Side-chain changes in a minibinder against the pneumococcal protein SP70585_1589

Our target is SP70585_1589, a UPF0246 protein from Streptococcus pneumoniae. Here is the sequence we are working with, which may be one domain of it: MKILIPTAKEMNTDLPSIEAIPLKPESQTVLDALALYSASQLESFYKVSAEKAAEEFQNIQALKRQTAQHYPALKLFDGLMYRNIKRDKLTEAEQDYLENHVFITSALYGVVPALSPMAPHRLDFLMKLKVVGKTLKSHWKAVYDEALKKEEVIFSLLSSEFETVFSKEIRAKMVTFKFMEDRGGQLKIHSTISKKARGAFLTALIENQVQTVGEARRLNFAGFVYREDLSQPQGLVFVKEV

The binder is a 64-residue miniprotein, and we start from this sequence: GEIIFNEEQKAILRGILWAGIDEYWDKDDRDDELPLGGEEARQAERNQATLQALIQALAALNRQ

The predicted pose of the binder on its target:
Amino acid sequence: MKILIPTAKEMNTDLPSIEAIPLKPESQTVLDALALYSASQLESFYKVSAEKAAEEFQNIQALKRQTAQHYPALKLFDGLMYRNIKRDKLTEAEQDYLENHVFITSALYGVVPALSPMAPHRLDFLMKLKVVGKTLKSHWKAVYDEALKKEEVIFSLLSSEFETVFSKEIRAKMVTFKFMEDRGGQLKIHSTISKKARGAFLTALIENQVQTVGEARRLNFAGFVYREDLSQPQGLVFVKEV
Amino acid sequence: GEIIFNEEQKAILRGILWAGIDEYWDKDDRDDELPLGGEEARQAERNQATLQALIQALAALNRQ
Repeated sequence: MKILIPTAKEMNTDLPSIEAIPLKPESQTVLDALALYSASQLESFYKVSAEKAAEEFQNIQALKRQTAQHYPALKLFDGLMYRNIKRDKLTEAEQDYLENHVFITSALYGVVPALSPMAPHRLDFLMKLKVVGKTLKSHWKAVYDEALKKEEVIFSLLSSEFETVFSKEIRAKMVTFKFMEDRGGQLKIHSTISKKARGAFLTALIENQVQTVGEARRLNFAGFVYREDLSQPQGLVFVKEV
Repeated sequence: GEIIFNEEQKAILRGILWAGIDEYWDKDDRDDELPLGGEEARQAERNQATLQALIQALAALNRQ
């Protein structure tokens, strides 16, 4: 069983760097396409300030020159979900679980183990980058499918932005998760709450060494409990009373 | 009065409601770093209202 988590835009480089690994060919092709943009063009491409665009330009150039500092991806990404994942003081069993079961879907690096070396960068599948005449999703589809081909069940903590890179065959193996609050009998969904809950859920998966859908249904975490009446066999709903 | 569905009808309706919930769940999953304004904000509110209605309908169907 593999657990898929998305990338984040917020990054933290205030941690020890680690040794880089060579980019796979598909990653190098994406990097080469990004490297064609000037800092001014990145301003429009990323829809950011000129200052932020200059920073992202330097990140791309550092990758091209092989001078970029690299960090464990799970600690480099620092969006709301990531800040709610247990990333420090892991037991040996928790570390082994994380290394064997948790994978990040990256538009630059591909499907990689969560602790893989990554450099700071900005790229997702909503961006209109052409890679040798293909969309980013089309560029990655075969490699993404191959990474999951042997799995019978996939735990997806992805949005459709990342899920739709995979073929329908691979997506049919995915178990999805939704997190809701119940306020006096009225169910509510909030994107901020959902991102925090995804991080806490991954922490619970790691701490409880979850291997099966049945084990996942039995989790109680951060006040969330499984609601069978709202769930489907491959679409699990957890509800927190507030 | 209340419309009551048999088990085959409930299974079909759950499938439809789940498909809608999946679609509108993904529309709500946005980048928290970029606030919405104008028409984008209004569309996000309409999408959230649709998602809430779908969830409430599923819960009501399951109580039958």

The site on the target combines strands, loops and helices. Met180, Leu187, Ile189 and Leu230 offer nonpolar surface, Lys178, Lys195 and Arg198 bring positive charge, and serines and exposed backbone provide hydrogen-bonding partners. The binder meets them with two helices.

Nobody has measured binding here, so every structure and effect I describe comes from computational prediction. We compare each mutant with the baseline, meaning the best design so far.

Let's begin in the binder's first helix with D29E, which is predicted to stabilize the complex. Asp29 already forms a salt bridge with the target's Arg198. Glu29 keeps that bridge and also rests against the target's Ser159, while the binder's Asp32 picks up a hydrogen bond to the target's Ser191. The extra methylene plausibly lets the acid reach its partner more comfortably. We carry Glu29 forward in the baseline.

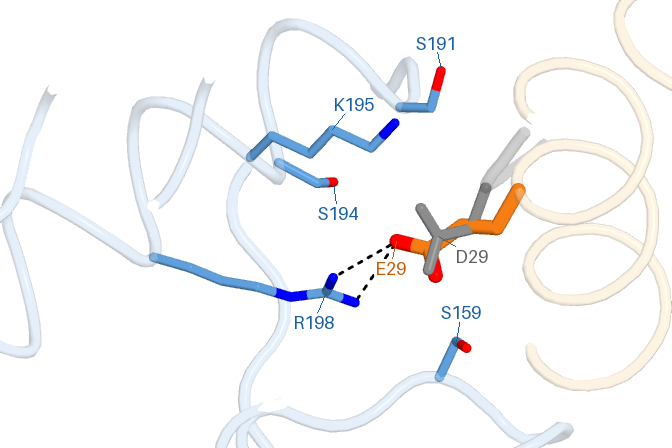
D29E, with the old side chain in gray, the new one in orange, and target residues including Ser159 and Arg198 in blue. Throughout, dashed lines are the polar contacts of just the one model drawn; the discussion ignores those that don't recur across predictions.

In the second helix, Q52V is predicted to destabilize the complex. The binder's Gln52 lies against the target's Lys188, whereas valine only grazes neighboring Leu187 and Ile189. A short, branched side chain seems unable to span the gap, so we keep glutamine.

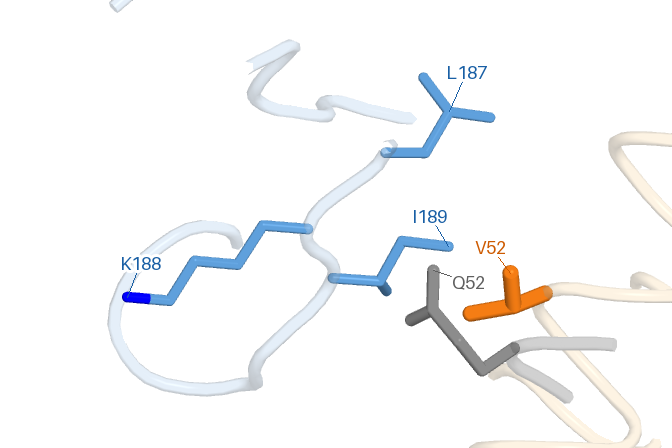
Q52V beside the target's Leu187, Lys188 and Ile189.

With D32G, the predicted stability of the complex is about unchanged. The binder's Asp32 has a hydrogen bond to the target's Ser191 and a salt bridge to its Lys195, and glycine gives up both. Perhaps these polar contacts gain little over contact with water. The baseline stays as it is.

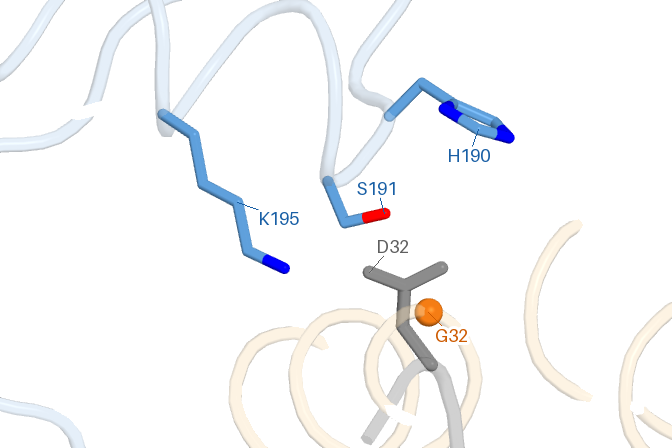
D32G with the target's His190, Ser191 and Lys195.

The change D22L is predicted to destabilize the complex. Asp22, in the binder's first helix, pairs with the target's Lys178. Leucine has no charge to offer and hardly reaches that lysine, and the binder's Ile21 loses its contact with it too. This salt bridge appears to matter, and we retain Asp22.

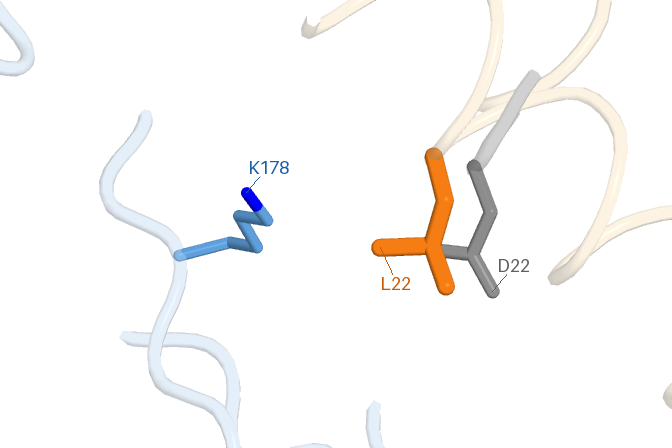
D22L next to the target's Lys178.

Back at binder position 29, the prediction for E29N is a destabilized complex. Asparagine loses both the salt bridge to the target's Arg198 and the packing against its Ser159. Taken with the aspartate we began with, this suggests that the position benefits from both negative charge and reach. Glu29 stays.

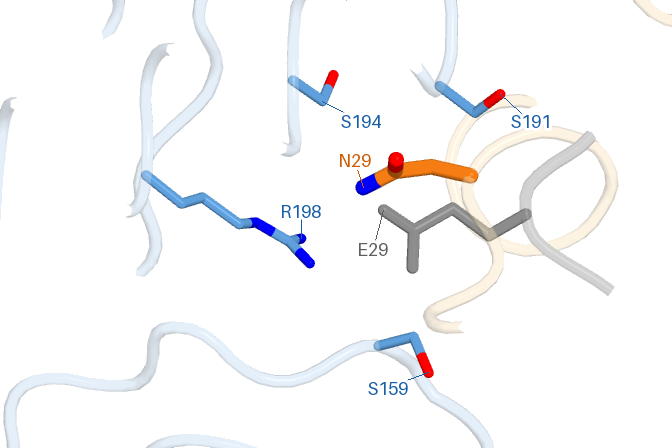
E29N among the target's Ser159, Ser191, Ser194 and Arg198.

Now take Q48M in the second helix, which is predicted to destabilize the complex. The binder's Gln48 makes a hydrogen bond to the backbone of the target's Ile189. Methionine instead leans on the adjacent His190. I read this as a position that prefers a hydrogen-bond donor to packing alone, and we leave methionine behind.

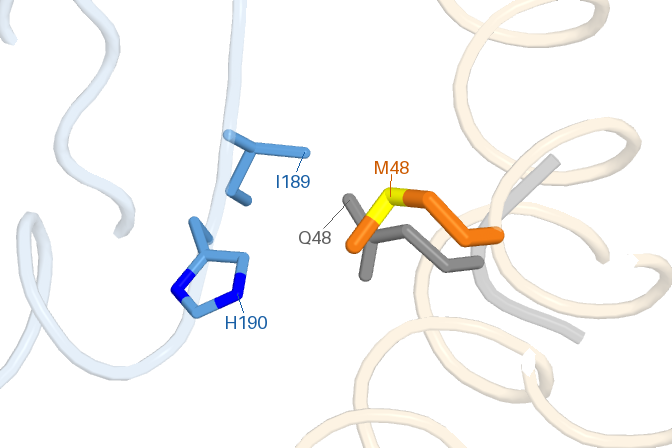
Q48M alongside the target's Ile189 and His190.

One turn along the helix, L51V is also expected to destabilize the complex. The binder's Leu51 sits against the target's Ile189, which valine can scarcely reach. The whole binder shifts, and several contacts from its first helix disappear. Leucine's length may help seat the binder, and it remains in the baseline.

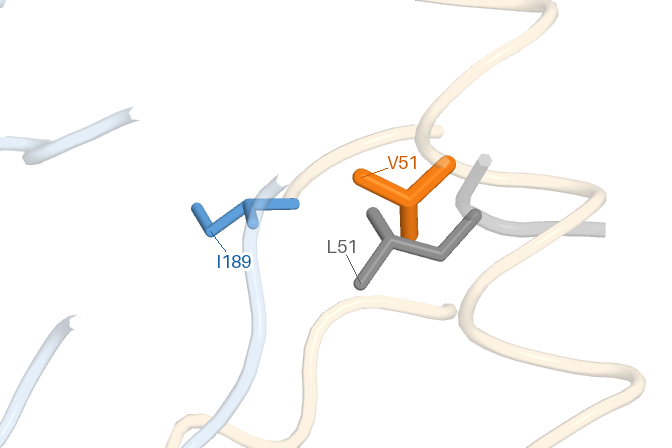
L51V near the target's Ile189.

The next mutant combines D28N and D32E, and the pair is predicted to destabilize the complex. Binder residue 28 makes only marginal contact in either form. Glu32 still hydrogen-bonds to the target's Ser191 but lacks aspartate's salt bridge to its Lys195. Glycine loses that bridge without an evident penalty, so the bridge alone is an unlikely explanation. We cannot assign the effect to either change, and we keep neither.

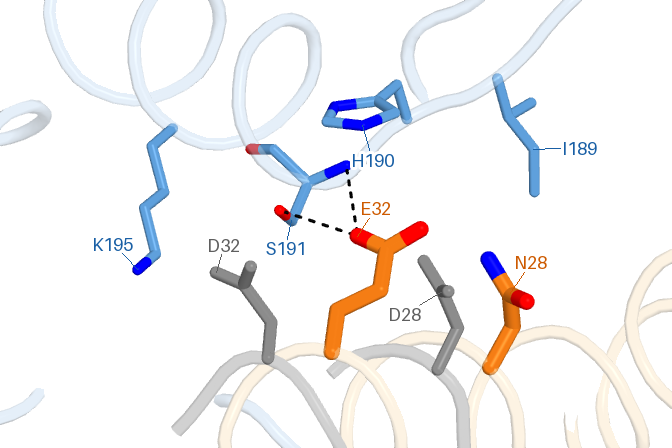
D28N and D32E with the target's Ile189, His190, Ser191 and Lys195.

Another mutant combines W18H and I55V, and this pair is predicted to stabilize the complex greatly. The binder's Trp18 touches the target's Lys178, Leu230, Gln232 and Val237, while histidine keeps only Gln232. In the second helix, Val55 meets the same target residues as isoleucine does: Met180, Leu187 and Ile189. The contacts do not explain so large a gain. Smaller side chains might relieve crowding, but neither change is tested alone. Both enter the baseline.

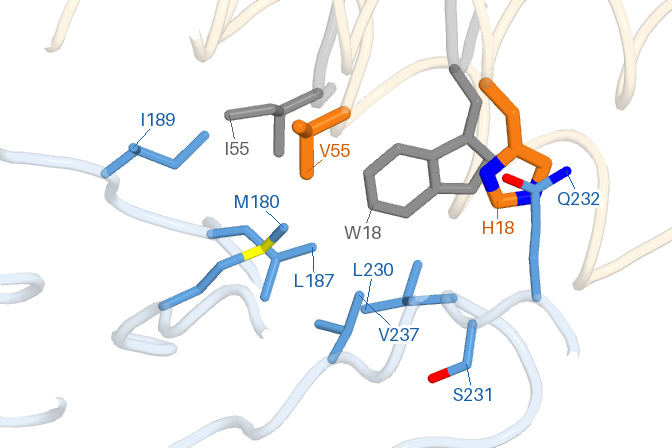
W18H and I55V with target residues including Met180, Leu187, Ile189, Leu230 and Gln232.

Next door, Q56S leaves predicted stability essentially where it is. The binder's Gln56 lies along the target's Gln186 and Leu187 and hydrogen-bonds to the backbone of the latter. Serine makes no consistent contact, so those interactions appear dispensable here. With nothing gained, we stay with Gln56.

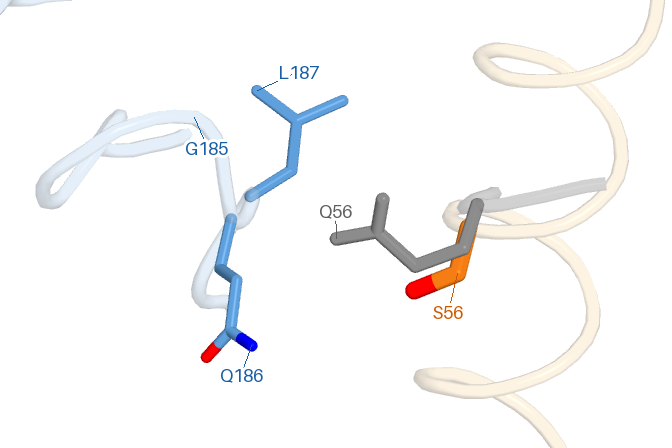
Q56S by the target's Gly185, Gln186 and Leu187.

Farther along the second helix, L58V is predicted to destabilize the complex severely. Both leucine and valine contact the target's Leu230, so no lost partner accounts for the drop. Valine is shorter and less favorable in a helix, and either property might contribute. We hold on to Leu58.

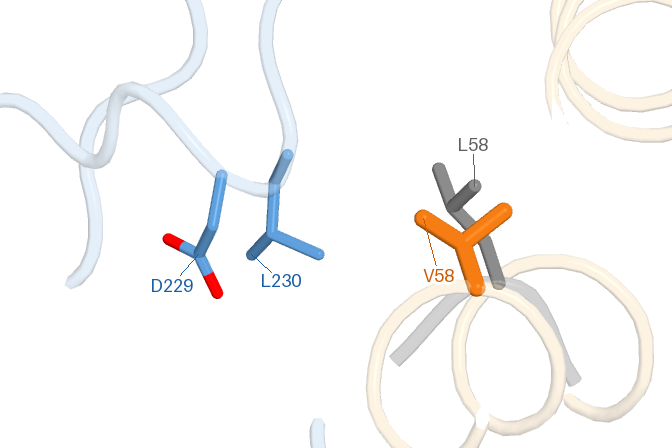
L58V facing the target's Asp229 and Leu230.

What about reversing a charge in the first helix? E33K has little effect on predicted stability. The binder's Glu33 forms salt bridges with the target's Lys9 and Lys195. Lysine keeps the backbone hydrogen bond to Lys9 and finds other target partners, pairing with Glu161, hydrogen-bonding to Ser159 and touching Leu126. One set of interactions seems to offset the other, and Glu33 remains.

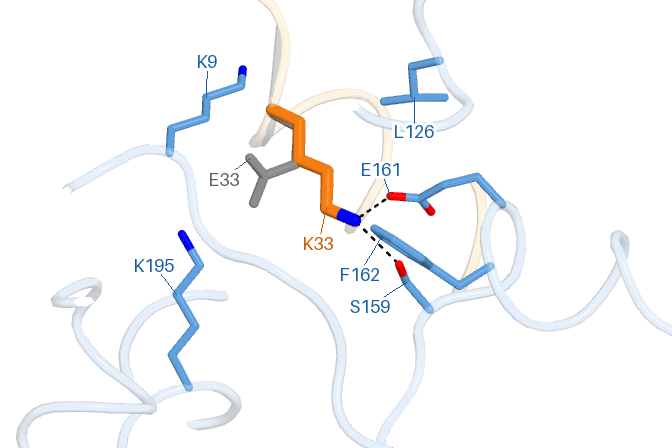
E33K with target residues including Lys9, Leu126, Ser159, Glu161 and Lys195.

The mutant D26V is likewise predicted to be roughly neutral. Aspartate and valine both rest on the target's Ser160, which suggests that this contact needs no charge. Elsewhere, the binder's Trp25 gains some packing and its Val55 loses some. We continue with Asp26.

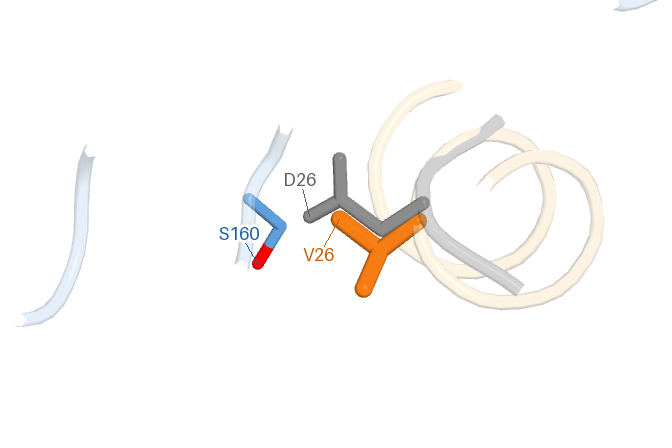
D26V against the target's Ser160.

We return to binder position 48 with Q48R, which is predicted to stabilize the complex. Glutamine's hydrogen bond to the backbone of the target's Ile189 gives way to an arginine that both hydrogen-bonds to and packs against the target's His190. Remember that methionine offers only the packing, so a long side chain that also donates a hydrogen bond may be what suits this spot. Arg48 joins the baseline.

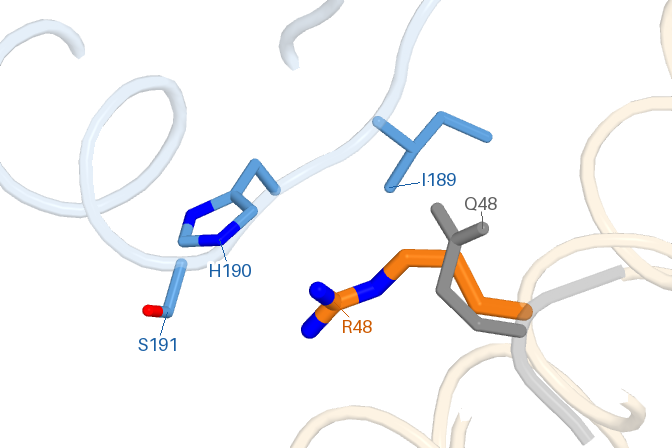
Q48R with the target's Ile189, His190 and Ser191.

At the same position, R48E is predicted to destabilize the complex sharply. Glutamate loses arginine's hydrogen bond to the target's His190 and only brushes that residue, and the binder's Trp25 and Gln52 lose packing as well. A carboxylate cannot donate a hydrogen bond, which fits our reading of the other variants here. We keep arginine.

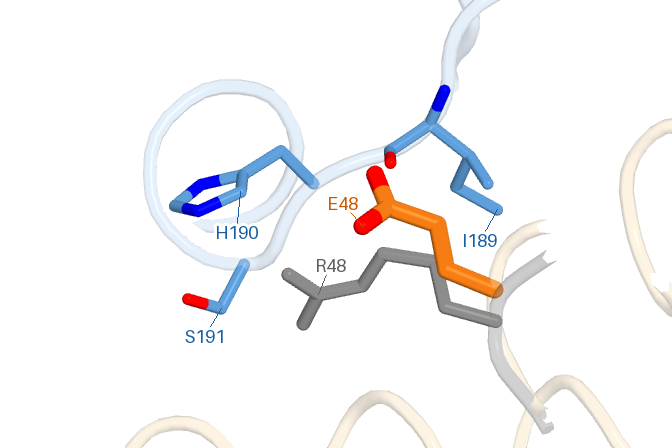
R48E beside the target's Ile189, His190 and Ser191.

Together, R30D and V55L are predicted to destabilize the complex by a large margin. The binder's Arg30 lies against the target's Leu126 and hydrogen-bonds to its Ser160, whereas aspartate finds no lasting partner. Leu55 keeps valine's contacts with the target's Met180 and Leu187 but trades Leu230 for Ile189. The binder's Arg48 also loses its hydrogen bond. Lost contacts at position 30, added bulk at 55, or both could be responsible, and neither change is carried forward.

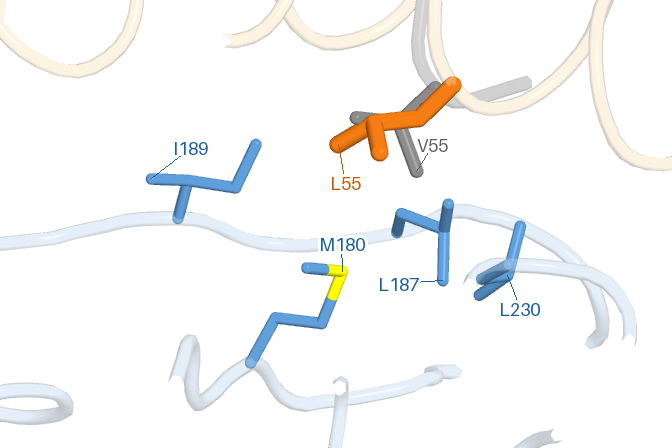
V55L among the target's Met180, Leu187, Ile189 and Leu230.

The best design of the series therefore carries W18H, D29E, Q48R and I55V. Its interface is modelled with confidence, and its complex is predicted to be far more stable than the starting one. Here is its sequence: GEIIFNEEQKAILRGILHAGIDEYWDKDERDDELPLGGEEARQAERNRATLQALVQALAALNRQ

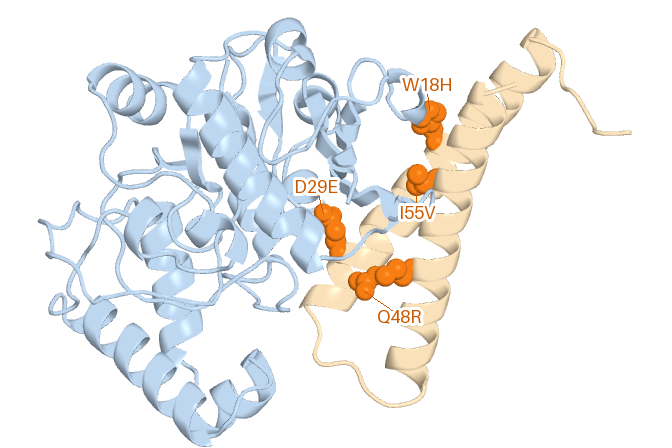
The whole final complex, with the target in pale blue, the binder in pale orange, and side chains that differ from the start as orange spheres.

So what does this target want from a binder? In the first helix, the predictions favor acids that reach its positive charges: Asp22 for the target's Lys178, and Glu29 for its Arg198. In the second, they favor Leu51 against the target's Ile189, Leu58 against its Leu230, Gln52 along its Lys188, and a long hydrogen-bond donor, Arg48, at its His190. They also favor the binder's His18 and Val55 as a pair. The binder's Trp25 packs into the site throughout, although it is never varied, while positions 26, 32, 33 and 56 each tolerate the single change tried alone.

The predictions argue against removing the charge at binder position 22 or 29, shortening 51, 52 or 58 to valine, and placing methionine or especially glutamate at 48. They also disfavor D28N with D32E and, more strongly, R30D with V55L.